Side-chain swaps in a minibinder for a cyanobacterial coiled-coil protein

The target is a coiled coil domain-containing protein from Cyanophyceae.

Target sequence: MSERLDYVQQLETQITSTKATLEKLKAEQAEALLAAQHEEIENLEKYLDQAHVSLKDLSAAAEDAWHELKEAVEYLMGNISNNLKHLLGESDNSSE

Starting binder sequence: SLEDWLEYLRESRKSFRKLLRMLQRIRDKYKAGGDDPHDVRAAEILVANAQDYISNSLAIEAAN

The predicted pose of the binder on its target:
Amino acid sequence: MSERLDYVQQLETQITSTKATLEKLKAEQAEALLAAQHEEIENLEKYLDQAHVSLKDLSAAAEDAWHELKEAVEYLMGNISNNLKHLLGESDNSSE
Amino acid sequence: SLEDWLEYLRESRKSFRKLLRMLQRIRDKYKAGGDDPHDVRAAEILVANAQDYISNSLAIEAAN
């Protein structure tokens, strides 16, 4: 329980930090951001809000389910991290 | 460029479809087992969230 709670708290911190970064990007909406980038920021933000709601259910999962769900959530957070890097990279680097 | 971003959206969506497949397998396993409704609910929520991301990604591509 406490190991799972620690992981859920770590995940909550990652979600909060990612949402803060997305809010910063939204607040810095420059003419240089493509419409697709603005829409994707909203899409990621919506998903993070929904995932945040799911955290309690994840921590209460049965042992076998916990491990499978944890692996899926880790894959998910990696995808979001990559999407965020792409959004920041496109905002900062127009050449590549 | 917009084309580079649309390609990125396709790649990101491909990754989320893999995630969706993982989550659907987990959900179906737990529903078939008929066991803990909390486990089924957790999996169903994650499935719905992944489906929603993919749907929105398709809408973004279609609009741009």

Every structure here, and every verdict on whether a swap helps, harms or preserves binding, is computed rather than measured.

Trial 1. Against the target, the W5V form is predicted to perform far worse than the starting design, which remains the incumbent, or best so far. Trp5, early in the binder's first helix, lies against target Leu34, Gln37, His86, Leu87 and Glu90. The variant cannot be placed reliably on the target, but valine is probably too small to span that patch.

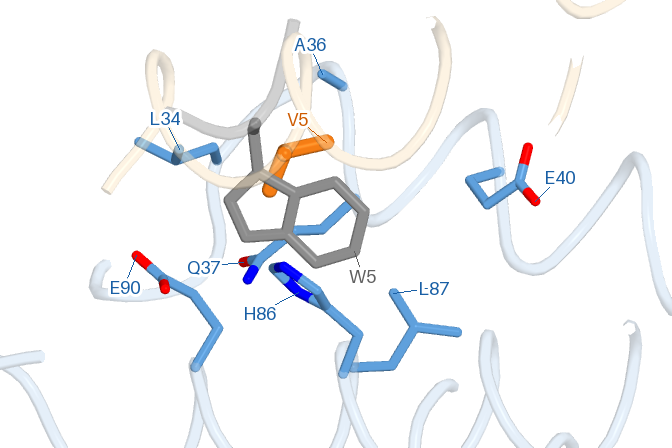
W5V laid onto the earlier design's pose, with the old side chain gray, the new one orange, and target residues including Leu34, His86 and Leu87 blue. Here and below, any dashes link polar atoms that lie close in one sampled model; the text counts only contacts that most of the models share.

Trial 2. In the model, N56Y renders the binder far less sticky toward the target. Asn56, on the binder's second helix, touches target Asn43 and hydrogen-bonds to it. Tyrosine yields no trustworthy bound structure, so the idea that its ring is too bulky for this polar spot is only an inference.

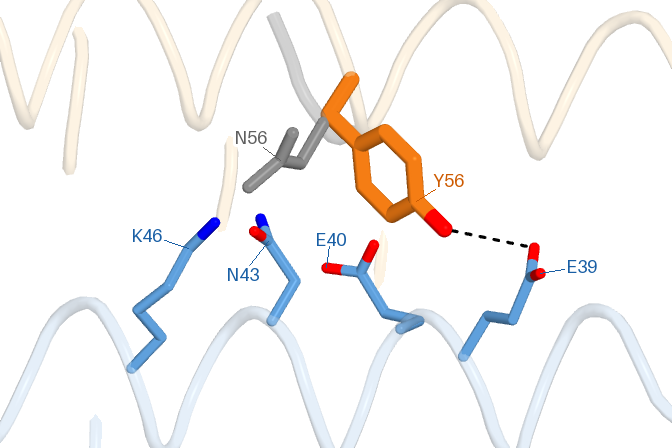
N56Y beside target Glu39, Glu40, Asn43 and Lys46.

Trial 3. What R25L produces is weaker predicted binding. Arg25, on the binder's first helix, has no lasting contact with the target, and the variant's placement is uncertain. The contacts do not explain this loss.

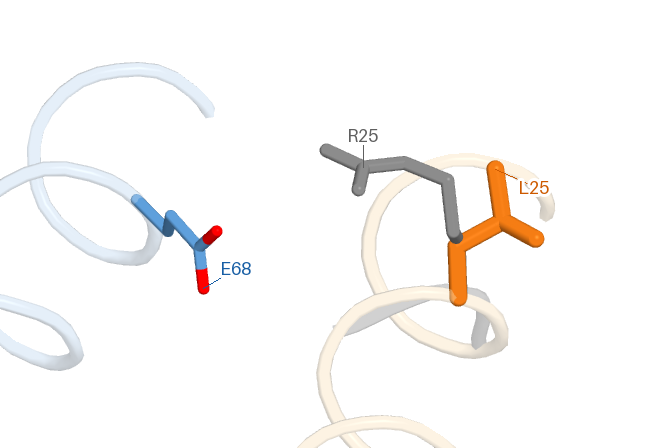
R25L with target Glu68.

Trial 4. The computed effect of D39A on binding is strongly favorable. Asp39, on the binder's second helix, sits against target Ala61, Ala62 and Ala65 and hydrogen-bonds to the backbone of Ala62. Alanine only grazes target Ala61, Ala65 and Leu69, while Asp36 in the binder's loop takes over the backbone bond. Shielding a charge from water is costly, so removing a carboxylate from this nonpolar patch plausibly accounts for the gain. The D39A form becomes the incumbent.

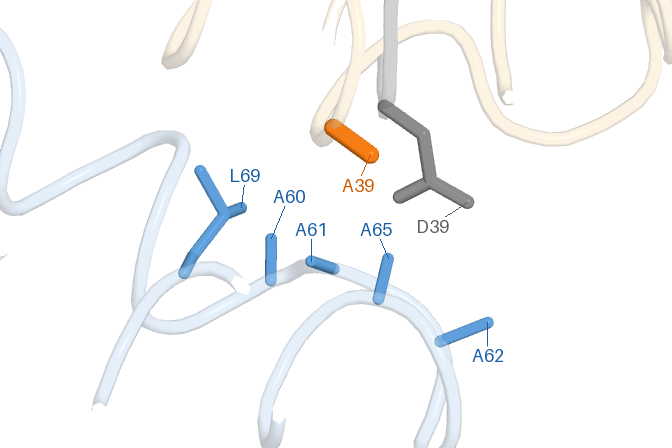
D39A among target Ala61, Ala62, Ala65 and Leu69.

Trial 5. When H38R+A42L is introduced, the modelled complex is weaker. On the binder's second helix, His38 hydrogen-bonds to target Asp57 and touches Ala60, whereas arginine keeps only the Ala60 contact. Binder Leu42 reaches beyond alanine's partner, target Asp57, to Ser54, Leu58 and Leu69, but binder Arg41, Ile45 and Leu46 each lose a contact. Added bulk may displace these neighbors, though neither swap is tested alone.

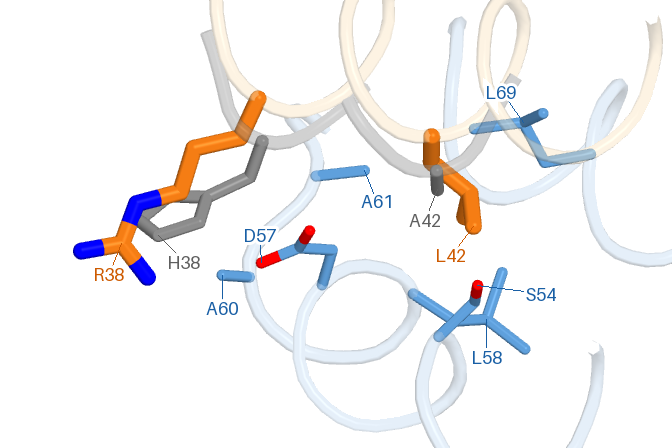
H38R+A42L with target Ser54, Asp57, Leu58, Ala60 and Leu69.

Trial 6. The H38M+A42K form is expected to bind less well than the incumbent. Binder Met38 gives up the hydrogen bond to target Asp57 and rests on Leu58. Binder Lys42 meets target Ser54, Asp57 and Leu58 without forming a salt bridge. As in the previous trial, losing the histidine, enlarging position 42, or both could be responsible.

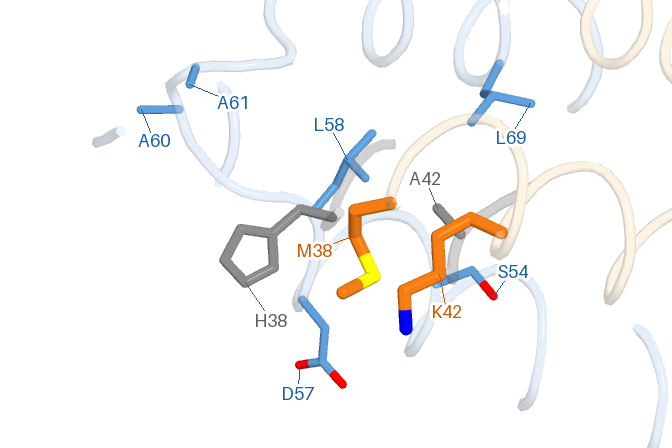
H38M+A42K with target Ser54, Asp57, Leu58 and Ala60.

Trial 7. By prediction, R25K+L46R makes the binder much less sticky. Binder Lys25 merely brushes target Glu68. On the binder's second helix, Leu46 contacts target Ala51 and Ser54, and arginine retains only Ser54. The binder shifts on the target, and its Tyr8 loses hydrogen bonds to target Asn82 and Asn83. A long, charged side chain in a leucine's place seems the likelier cause, but the swaps are not separated.

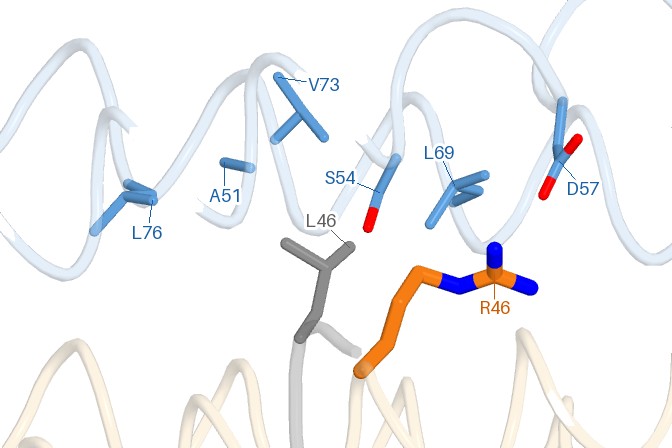
L46R near target Ala51, Ser54, Leu69 and Val73.

Trial 8. What Y8F+R41K yields is a drop in predicted affinity. Tyr8, on the binder's first helix, hydrogen-bonds to target Asn83 and to the backbone of Asn82 and Asn83. Phenylalanine lacks the hydroxyl and settles instead among target Glu40, Leu44, Asn83, Leu84 and Leu87. On the second helix, binder Lys41 still touches target Asp57 but loses arginine's salt bridge. Either polar loss could matter.

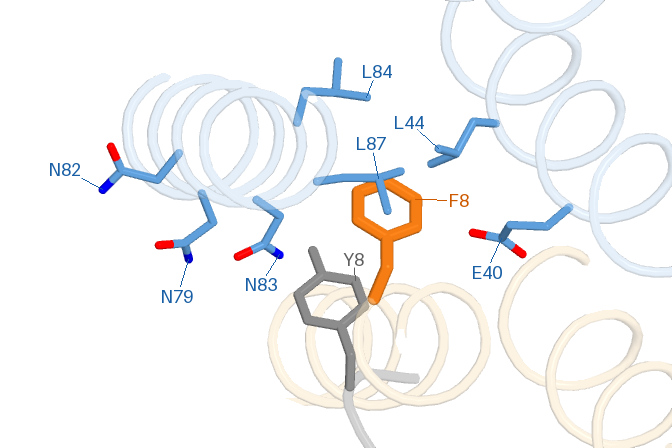
Y8F with target Leu44, Asn82, Asn83, Leu84 and Leu87.

Trial 9. The modelled effect of A39L+A42L on binding is severely detrimental. Binder Leu39 presses on target Ala65 and Leu69, which alanine only skims, and binder Leu42 trades target Asp57 for Ser54 and Leu58. Meanwhile binder Leu23 and Lys29 lose their packing against target Ala72 and Glu68, respectively. The leucines may act as wedges that hold the first helix away.

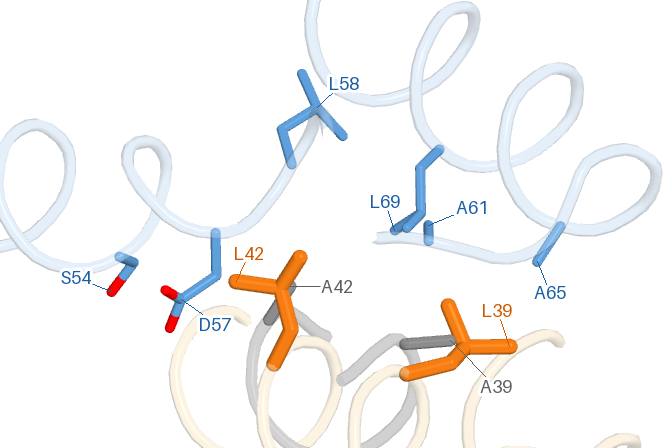
A39L+A42L facing target Ser54, Leu58, Ala65 and Leu69.

Trial 10. With S15N+I45L introduced, the complex is predicted to be about as tight as before. Serine and asparagine at binder position 15, on the first helix, both lightly touch target Tyr75 and Asn79. Leucine at position 45, on the second, keeps isoleucine's contact with target Ser54. These conservative swaps appear tolerated, but neither is carried forward.

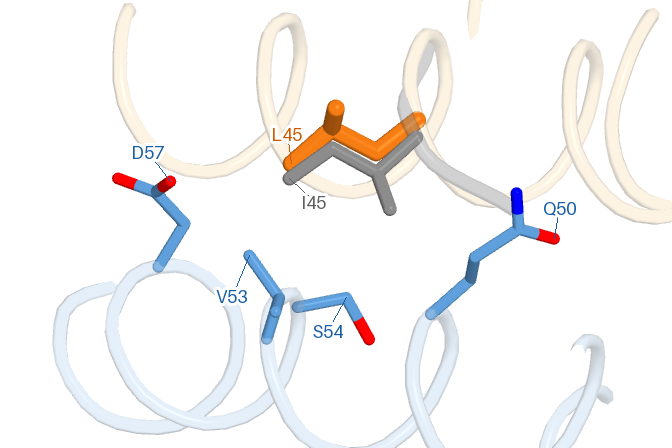
I45L beside target Gln50, Val53, Ser54 and Asp57.

Trial 11. The Y8F form performs worse than the incumbent in the computation. The ring again loses its hydrogen bonds to target Asn82 and Asn83 and gains nonpolar neighbors in target Leu44, Leu84 and Leu87. Removing the hydroxyl is thus harmful even without R41K, which suggests that the new packing cannot repay the lost bonds.

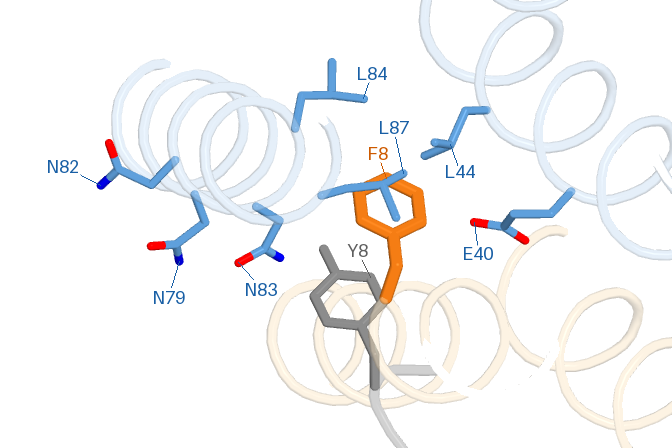
Y8F among target Glu40, Leu44, Asn82, Asn83 and Leu87.

Trial 12. As modelled, L19V+D36W leaves the binder far less sticky. Leu19, midway along the binder's first helix, covers target Ala72, Tyr75 and Leu76, and the shorter valine misses Ala72. In the binder's loop, Trp36 touches target Ala62 but loses aspartate's bond to that residue's backbone, along with the Ala61 contact. Both swaps remove something, so the blame cannot be divided.

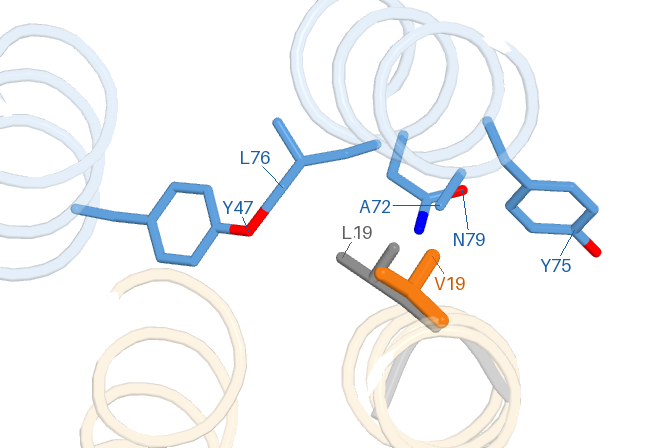
L19V with target Ala72, Tyr75 and Leu76.

Trial 13. What W5H+A39I produces is weaker computed binding. In the incumbent, Trp5 lies against target Ala36, Gln37, Glu40, His86 and Leu87. Histidine hydrogen-bonds to target Glu90 and the Ala36 backbone but lets go of His86 and Leu87. Binder Ile39 leans on target Ala65 and Leu69, and binder Tyr30 loses its bond to the Ala65 backbone. A smaller ring at 5 and extra bulk at 39 are both plausible causes.

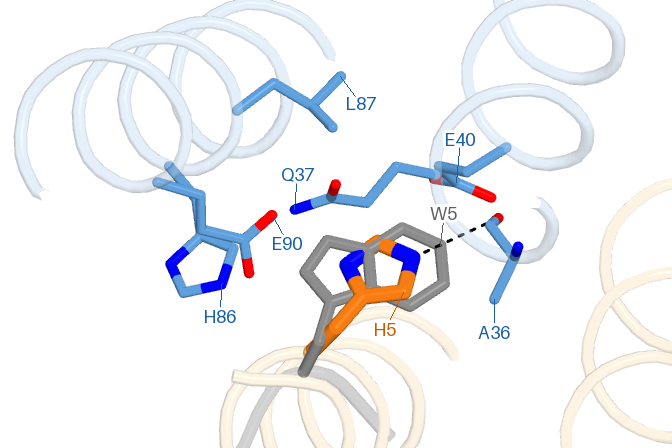
W5H near target Ala36, Gln37, His86, Leu87 and Glu90.

Trial 14. The predicted effect of F16W+N56D on binding is favorable. On the binder's first helix, Trp16 keeps phenylalanine's contacts with target Tyr47 and Asn79, reaches Ile80 and hydrogen-bonds to Asn83. Binder Asp56 exchanges the hydrogen bond to target Asn43 for one to Tyr47 and a salt bridge with Lys46. An indole offers both surface and a hydrogen-bond donor, and a carboxylate complements lysine, so either swap may help, even though binder Trp5 loses some packing. Both join D39A in the new incumbent.

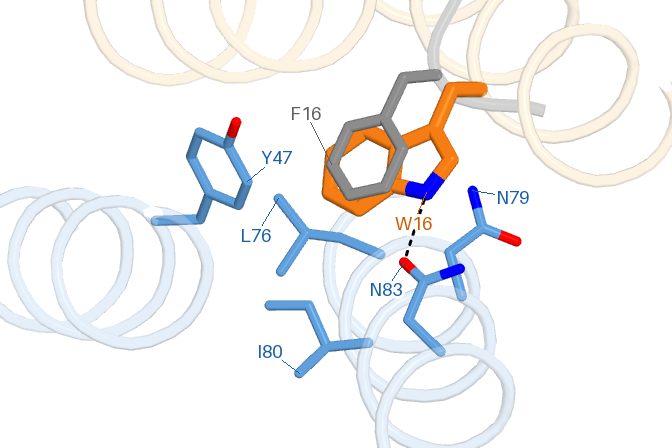
F16W with target Tyr47, Asn79, Ile80 and Asn83.

Trial 15. When D52Y is introduced, the complex is expected to be weaker. Asp52, on the binder's second helix, hydrogen-bonds to target Gln50, whereas tyrosine lies against target Tyr47. Binder Ser15 and Trp16 also lose hydrogen bonds to target Asn79 and Asn83, respectively. These polar losses apparently outweigh the packing that binder Leu2 and Trp5 regain.

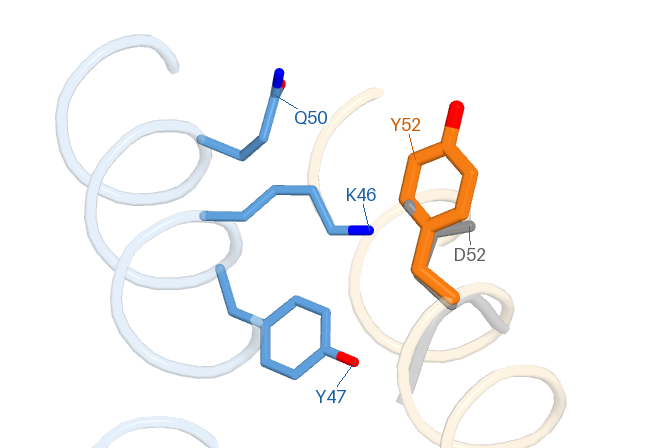
D52Y beside target Lys46, Tyr47 and Gln50.

Trial 16. Against the target, the K18A form is predicted to fare worse than the incumbent. Lys18, on the binder's first helix, rests against target Tyr75, which alanine scarcely reaches. Binder Trp16 also loses its bond to target Asn83, and binder Met22 its contact with target Glu71. Lysine's long hydrocarbon stem probably serves as a packing surface here.

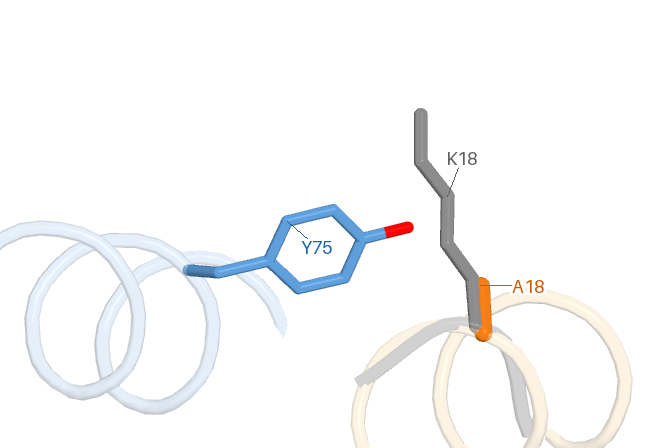
K18A with target Tyr75.

The best design overall is the trial 14 incumbent, carrying F16W+D39A+N56D. It is predicted to bind far better than the starting design, and its interface is modelled with confidence.

Final binder sequence: SLEDWLEYLRESRKSWRKLLRMLQRIRDKYKAGGDDPHAVRAAEILVANAQDYISDSLAIEAAN

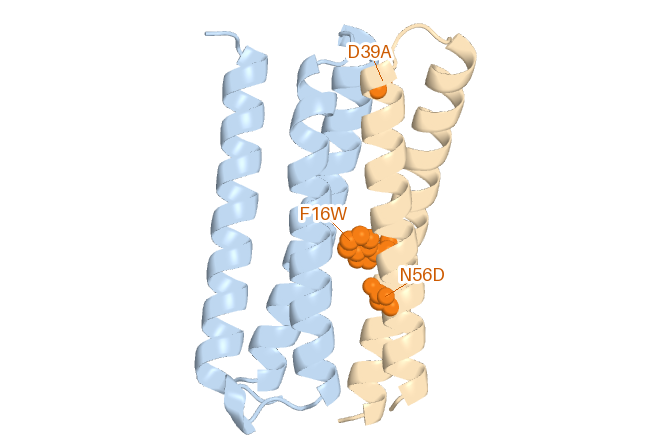
The whole final complex, with the target pale blue, the binder pale orange and the side chains of F16W+D39A+N56D as orange spheres.

The predictions favor a binder whose first helix offers large rings and hydrogen-bonding groups: tryptophan at 5, tyrosine at 8 for target Asn83 and, tested only alongside N56D, tryptophan at 16. Further along, binder Lys18 and Leu19 supply long side chains around target Tyr75. Binder Met22, Ile26, Lys29 and Tyr30 extend the modelled interface around target Glu68 and Ala72, although they are never varied.

In the binder's loop and second helix, the favored design keeps alanine at 39 and 42 and leucine at 46. Compact polar side chains meet specific partners on the target: binder Asp36 with the Ala62 backbone, His38 with Asp57, Asp52 with Gln50, and Asp56 with Lys46 and Tyr47. Several of these preferences rest on paired swaps and are less certain. The predictions argue against aspartate at 39, bulk at 39 and 42, arginine at 46, tyrosine at 52 or 56, leucine at 25, and trimming the side chains at 5, 8, 18 or 19. More packing at one position tends not to pay when it costs hydrogen bonds or contacts elsewhere.